A tyrosine on one helix of the target, an HTH hxlR-type domain-containing protein from Actinomycetes, marked one end of the site. From there the surface ran across a largely nonpolar helical patch to a histidine and a loop bearing an aspartate and a proline. The binder was a helical miniprotein of 73 residues. Nothing was measured in a laboratory: every structure and outcome came from a model's prediction of the interface.

Target sequence: MPDIEQICRGDVVTAGHLRDVLDRVGDKWSMLVISLLEHGPRRYGQLATDIPGISQRMLTVTLQRLERDGLVTRTSYPEIPPRVEYALSPLGASLQEPISALAQWAYAHKDEFLASRDRYDAKA

Starting binder sequence: SMIIMYKAFIWLLQKGEMNEALGLEFFLEFNKDEQKIFLKLFSLHMEEKGATPTAQRIYDYLKRQFDRRYGPQ

Co-folded model of the target and the binder:
Amino acid sequence: MPDIEQICRGDVVTAGHLRDVLDRVGDKWSMLVISLLEHGPRRYGQLATDIPGISQRMLTVTLQRLERDGLVTRTSYPEIPPRVEYALSPLGASLQEPISALAQWAYAHKDEFLASRDRYDAKA
Amino acid sequence: SMIIMYKAFIWLLQKGEMNEALGLEFFLEFNKDEQKIFLKLFSLHMEEKGATPTAQRIYDYLKRQFDRRYGPQ
Repeated sequence: MPDIEQICRGDVVTAGHLRDVLDRVGDKWSMLVISLLEHGPRRYGQLATDIPGISQRMLTVTLQRLERDGLVTRTSYPEIPPRVEYALSPLGASLQEPISALAQWAYAHKDEFLASRDRYDAKA
Repeated sequence: SMIIMYKAFIWLLQKGEMNEALGLEFFLEFNKDEQKIFLKLFSLHMEEKGATPTAQRIYDYLKRQFDRRYGPQ
């Protein structure tokens, strides 16, 4: 059993890691990058072009966070000039299924949500 | 998030339950930048999975609606 000292030093940081990953699922830029990379490796410039409104700073920070969380891999090929590609890791690719399941659940129940809201609003 | 909505769109498309009218309903929930990303993701999906006549028809319809509203981009 970990003690407070181990947790405070960062020796046992399970909840913090979980929060970080869940924050990426809620992060607009992270999900756009992940969704583009589901279709294969891409270079930085391709991602920047395909995400309108993202600044260079924000794309860089987003990719660093995704790489740190193990959702994206960065590979530098020793060409001239070097070719750098970003790709989903196996872990990053595995997010597609739970996200798709949430989308399916929301759509399957859309009429129930509407009916509930109509009933609630009728009480006013 | 737009990505959850986009995944629902793709799921319905794969089930054969998507059409231009419903696609437009999804599309109009998004602002201009989100619509551009939606179209890009849709085009990549078709490149990867093959562009069925239905998918291509819906894509062309949504692209046309976008261009009519904002001009060709």

The binder's first helix lay against target M31, L32 and the stretch from L102 to Y107, and its second supplied F26 to that tyrosine. Its third ran along target L32 to R42 and the loop holding D50 and P52. Each variant was compared with the baseline, the best design so far.

The first variant, K to S at position 7 and W to D at position 11, scored below the baseline. Binder K7 had formed a salt bridge with target E38, whereas serine only grazed the surface. The aspartate hydrogen-bonded to target S100 and Q104 but gave up the tryptophan's packing on Y107. The new bonds apparently could not repay these losses.

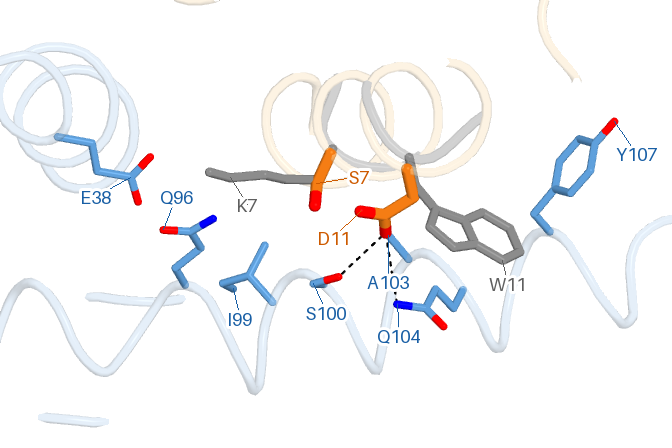
K to S at position 7 and W to D at position 11 near target E38, Q104 and Y107, with old side chains gray, new ones orange and target residues blue. Here and below, any dashes link polar atoms that lie close in one sampled model; some don't hold up in repeat predictions, and the text doesn't count them.

A to I at position 8, L to F at 12, L to Y at 41 and L to N at 44 greatly reduced predicted binding. The original residues had touched target A103, Y107, S35 and L36, and H39 and R42, respectively. The variant could not be placed reliably, so crowding by the larger side chains remained a conjecture.

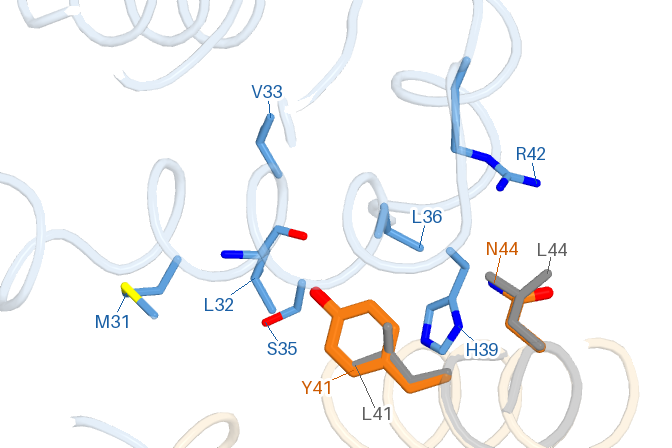
L to Y at position 41 and L to N at 44, overlaid on the baseline pose near target S35, L36, H39 and R42.

Combining I to T at position 3, A to E at 8, L to F at 12 and D to Y at 33 was predicted to be severely damaging. No dependable complex emerged. Binder I3 had rested on target M31 and L32, and A8 on A103, so polar replacements may have been ill suited to these nonpolar partners.

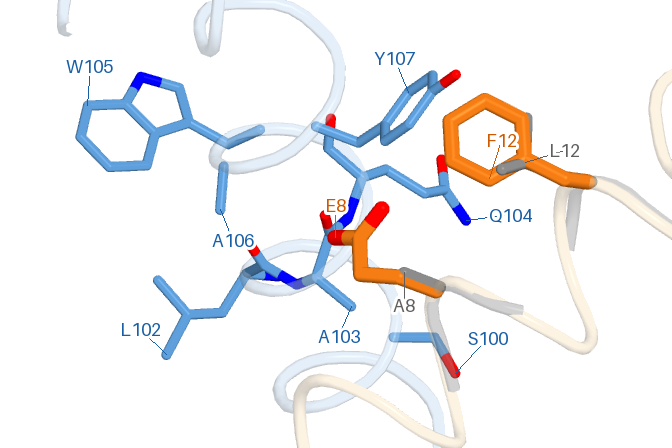
L to F at position 12 and A to E at 8, overlaid on the baseline pose near target A103 and Y107.

I to R at position 3, K to E at 7, A to G at 8 and K to L at 40 made a far poorer predicted binder, again of uncertain placement. The lysines that had paired with target E38 and D50 were gone, and a charge replaced the isoleucine on M31 and L32. Any of these could have contributed.

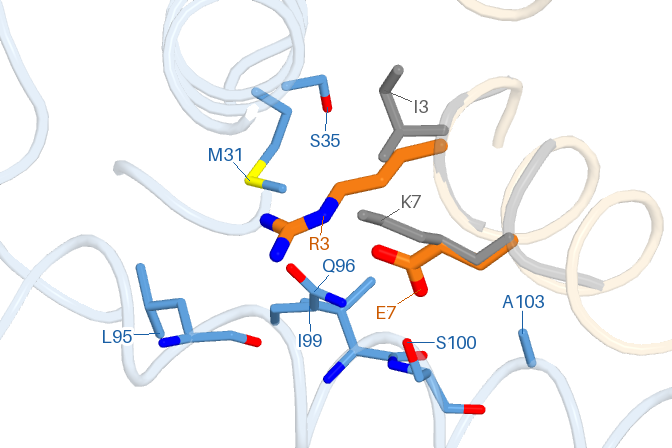
K to E at position 7 and I to R at 3, overlaid on the baseline pose near target M31, S35 and I99.

With W to Y at position 11, D to F at 33, I to Q at 37 and L to Y at 41, the design scored far below the baseline. Binder I37 had nestled against target L32, I51 and P52, a greasy setting for glutamine. The model settled on no trustworthy arrangement, however, leaving the cause open.

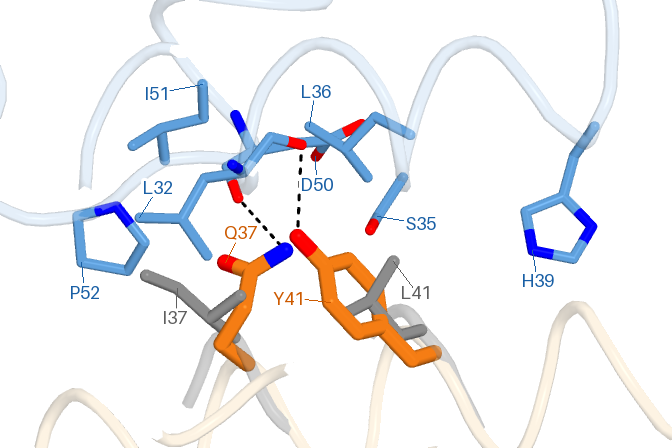
I to Q at position 37 and L to Y at 41 beside target L32, S35, L36 and P52.

Predicted binding fell sharply with F to D at position 26, I to F at 37, K to E at 40 and L to K at 44. Binder D26 traded packing on target Y107 for a salt bridge with K110, and F37 extended its reach to L36 and D50. But binder E40 now faced target D50, and binder K44 approached target R42, both probably repulsive pairings. Binder M2 and L41 also lost their contacts with target L32 and L36, respectively.

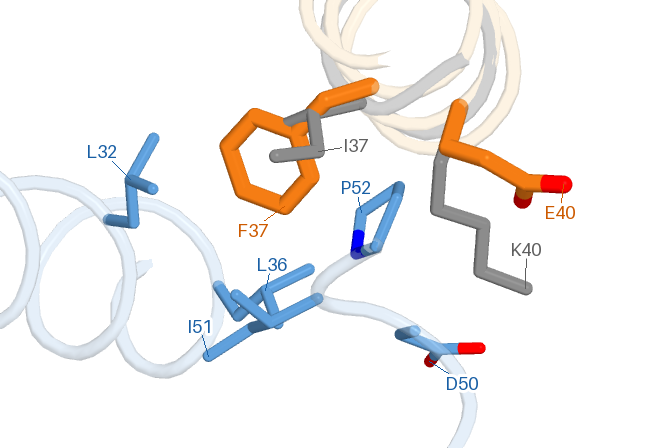
I to F at position 37 and K to E at 40 beside target L32, L36, D50 and P52.

I to E at position 3 with D to F at 33 was predicted to be highly damaging. These positions had touched target M31 and L32, and P52, respectively, and the variant had no credible pose. Burying a carboxylate against methionine and leucine is generally costly, though the phenylalanine could not be excluded as a cause.

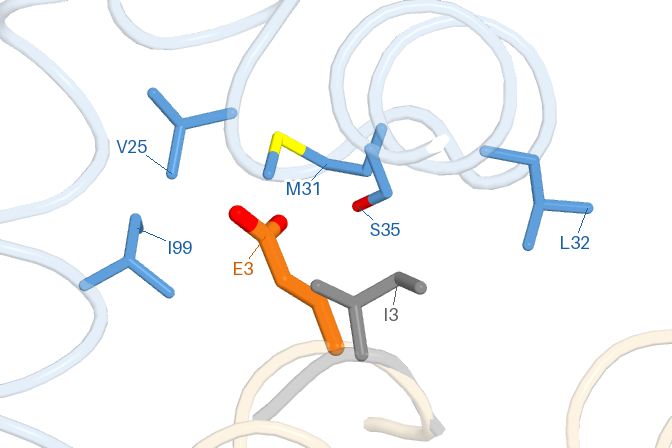
I to E at position 3, overlaid on the baseline pose near target M31, L32 and I99.

The variant carrying F to S at position 26, D to E at 33, K to R at 40 and E to K at 48 was a poorer predicted binder. Binder E33 still touched target P52, and R40 preserved the salt bridge to D50. Binder S26, however, no longer reached target Y107, while K48 hydrogen-bonded to the backbone of E38 in place of H39. These altered contacts were the likelier explanation.

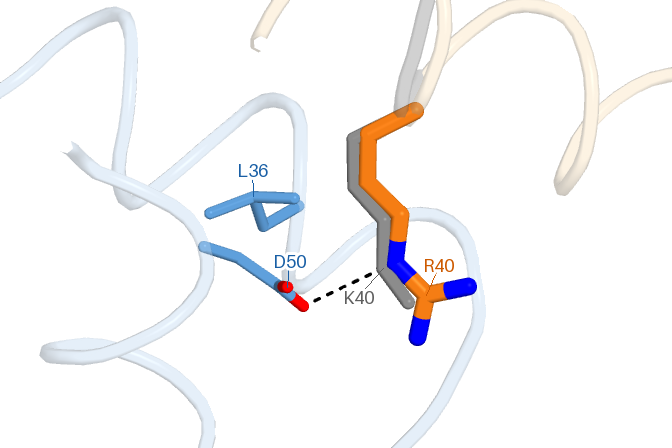
K to R at position 40 beside target L36 and D50.

K to Q at position 36 and E to T at 48 left predicted binding essentially unchanged. The glutamine lay on target P52 as the lysine had, and the threonine kept the hydrogen bond to H39 while also packing against it. Neither contact seemed to need a charge. The starting design remained the baseline.

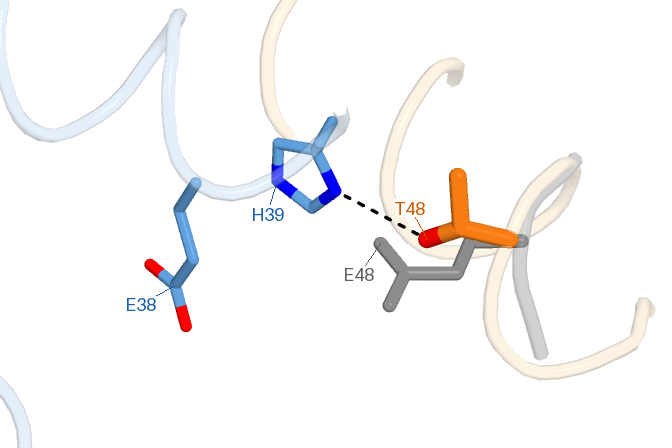
E to T at position 48 beside target E38 and H39.

W to H at position 11, L to Y at 12, D to W at 33 and K to V at 40 scored far below the baseline. Binder H11 hydrogen-bonded to target Q104 but lost Y107, which Y12 still touched. Binder W33 gained a hydrogen bond to the backbone of target P52, yet V40 could not pair with the charge of D50, and M2 slipped off L32. Added hydrogen bonds again appeared insufficient to offset lost packing and a lost salt bridge.

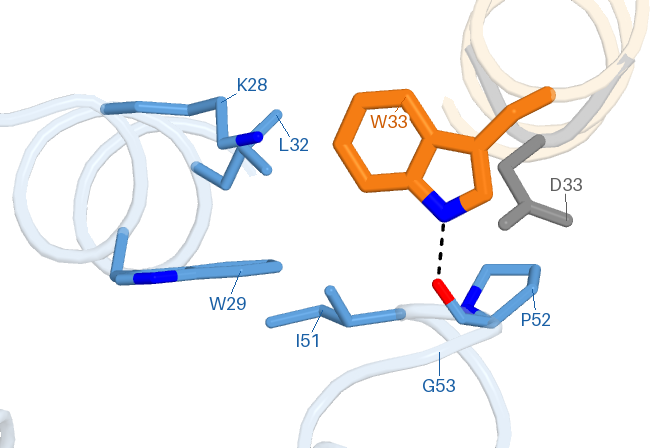
D to W at position 33 beside target L32, I51, P52 and G53.

I to F at position 4, E to A at 29, H to E at 45 and E to T at 48 improved predicted binding. The phenylalanine retained target L102 and A103 and also reached I99, plausibly covering more nonpolar surface. Binder E45 rested on target H39, which the histidine had only brushed, and T48 both packed on and hydrogen-bonded to it. Position 29 stayed clear of the target. No substitution could be credited alone, and all four entered the new baseline.

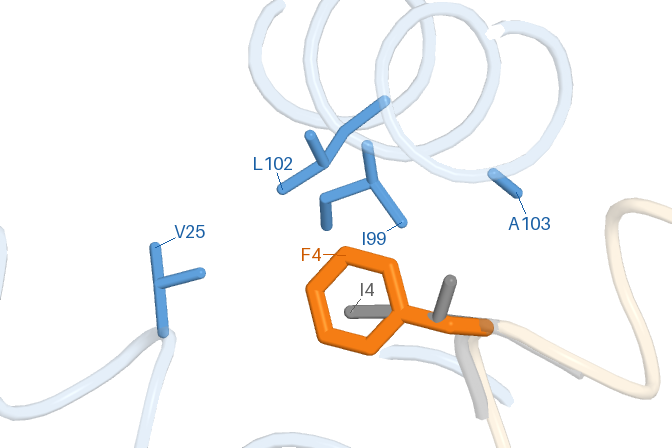
I to F at position 4 beside target V25, I99, L102 and A103.

M to P at position 5 with K to R at 49 was predicted to be advantageous. The contacts did not explain why: position 5 had no lasting target partner before or after, R49 lost the lysine's salt bridge with target E38, and binder T48 stopped packing on H39. Both substitutions were carried into the baseline.

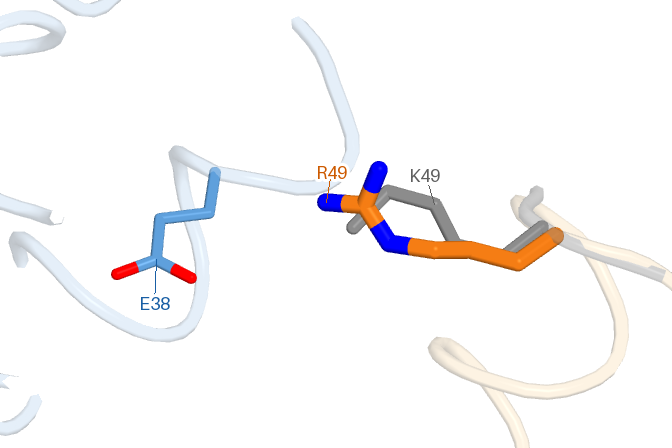
K to R at position 49 near target E38.

I to V at position 3, K to E at 36, K to Y at 40 and L to A at 44 gave a much poorer predicted binder. The shorter V3 no longer reached target S35, and A44 fell short of R42. Binder E36 scarcely met target P52, and Y40 lay on D50 without a salt bridge. The interface had thinned in several places, probably with cumulative effect.

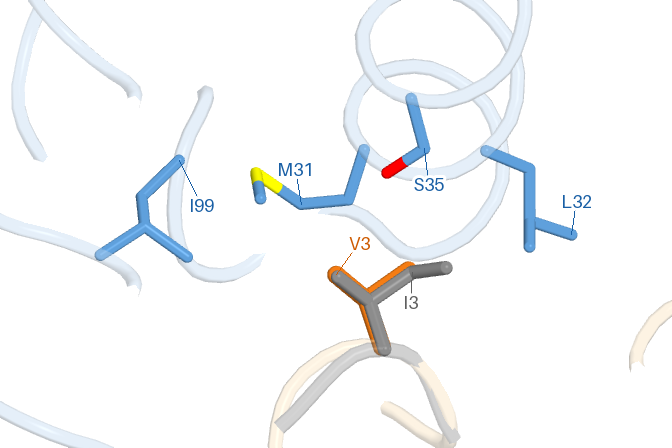
I to V at position 3 beside target M31, L32, S35 and I99.

Predicted binding was greatly reduced by S to T at position 1, D to G at 33, L to V at 44 and E to R at 45. Position 1 still only skimmed target M31, and R45 stayed on H39, but G33 nearly let go of P52 and V44 lost R42. Although binder K7 gained a hydrogen bond to target Q96, T48 lost its bond to H39, and binder K40 came near the like-charged target R42. A looser hold by the third helix was a plausible cause.

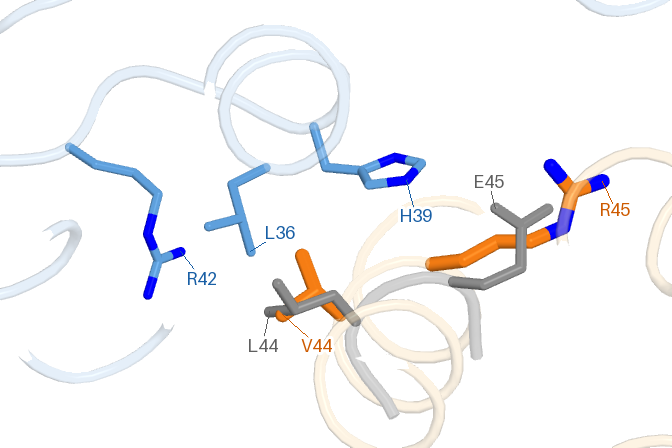
L to V at position 44 and E to R at 45 beside target L36, H39 and R42.

F to I at position 4, L to E at 28, E to Y at 45 and R to K at 49 were predicted to be tolerated, scoring about level with the baseline, which was retained. Binder I4 lost target I99, and I3 lost S35, while Y45 and T48 packed on H39. Positions 28 and 49 stayed off the target. Binder K7 bonded to target Q96 and K40 neared R42, so that approach of like charges was not necessarily harmful. Phenylalanine at position 4 appeared dispensable in this combination.

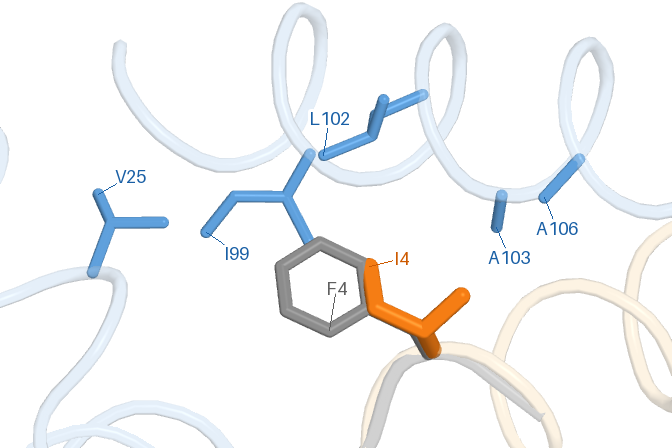
F to I at position 4 beside target I99, L102 and A103.

F to V at position 4 with F to L at 26 scored below the baseline. Valine kept target L102 and A103 but missed I99, while binder I3 lost S35 and K7 bonded to Q96. Those shifts had also accompanied the tolerated isoleucine variant. Suspicion therefore fell on binder L26, which failed to hold target Y107, although valine's smaller size may also have mattered.

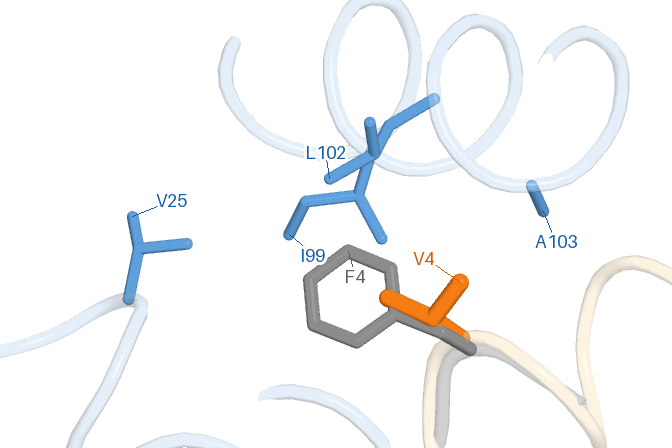
F to V at position 4 beside target V25, I99, L102 and A103.

The best design overall was a far better predicted binder than the start, with a confidently modelled interface. It carried I to F at position 4, M to P at 5, E to A at 29, H to E at 45, E to T at 48 and K to R at 49.

Final binder sequence: SMIFPYKAFIWLLQKGEMNEALGLEFFLAFNKDEQKIFLKLFSLEMETRGATPTAQRIYDYLKRQFDRRYGPQ

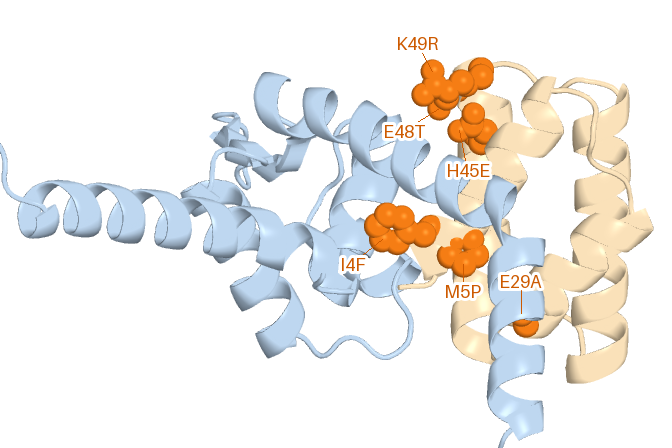
The whole final complex, with the target pale blue, the binder pale orange and side chains that differ from the start as orange spheres.

Although substitutions always came in groups, the predictions favored broad nonpolar packing flanked by complementary charges. On the binder's first helix, that meant isoleucine at position 3 against target M31 and L32, phenylalanine or isoleucine at 4 against L102 and A103, and a small alanine at 8. Target Y107 was best covered by binder W11, L12 and F26. On the third helix, binder I37, L41 and L44 supplied aliphatic packing from target L32 to R42. Lysines at binder positions 7 and 40 matched target E38 and D50, and threonine or glutamate at 48 could hydrogen-bond to H39. The predictions disfavored variants that put polar groups on the nonpolar patch, shortened the side chains at 3 or 44, removed the positive charge facing D50, or exchanged aromatic packing on Y107 for polar contacts.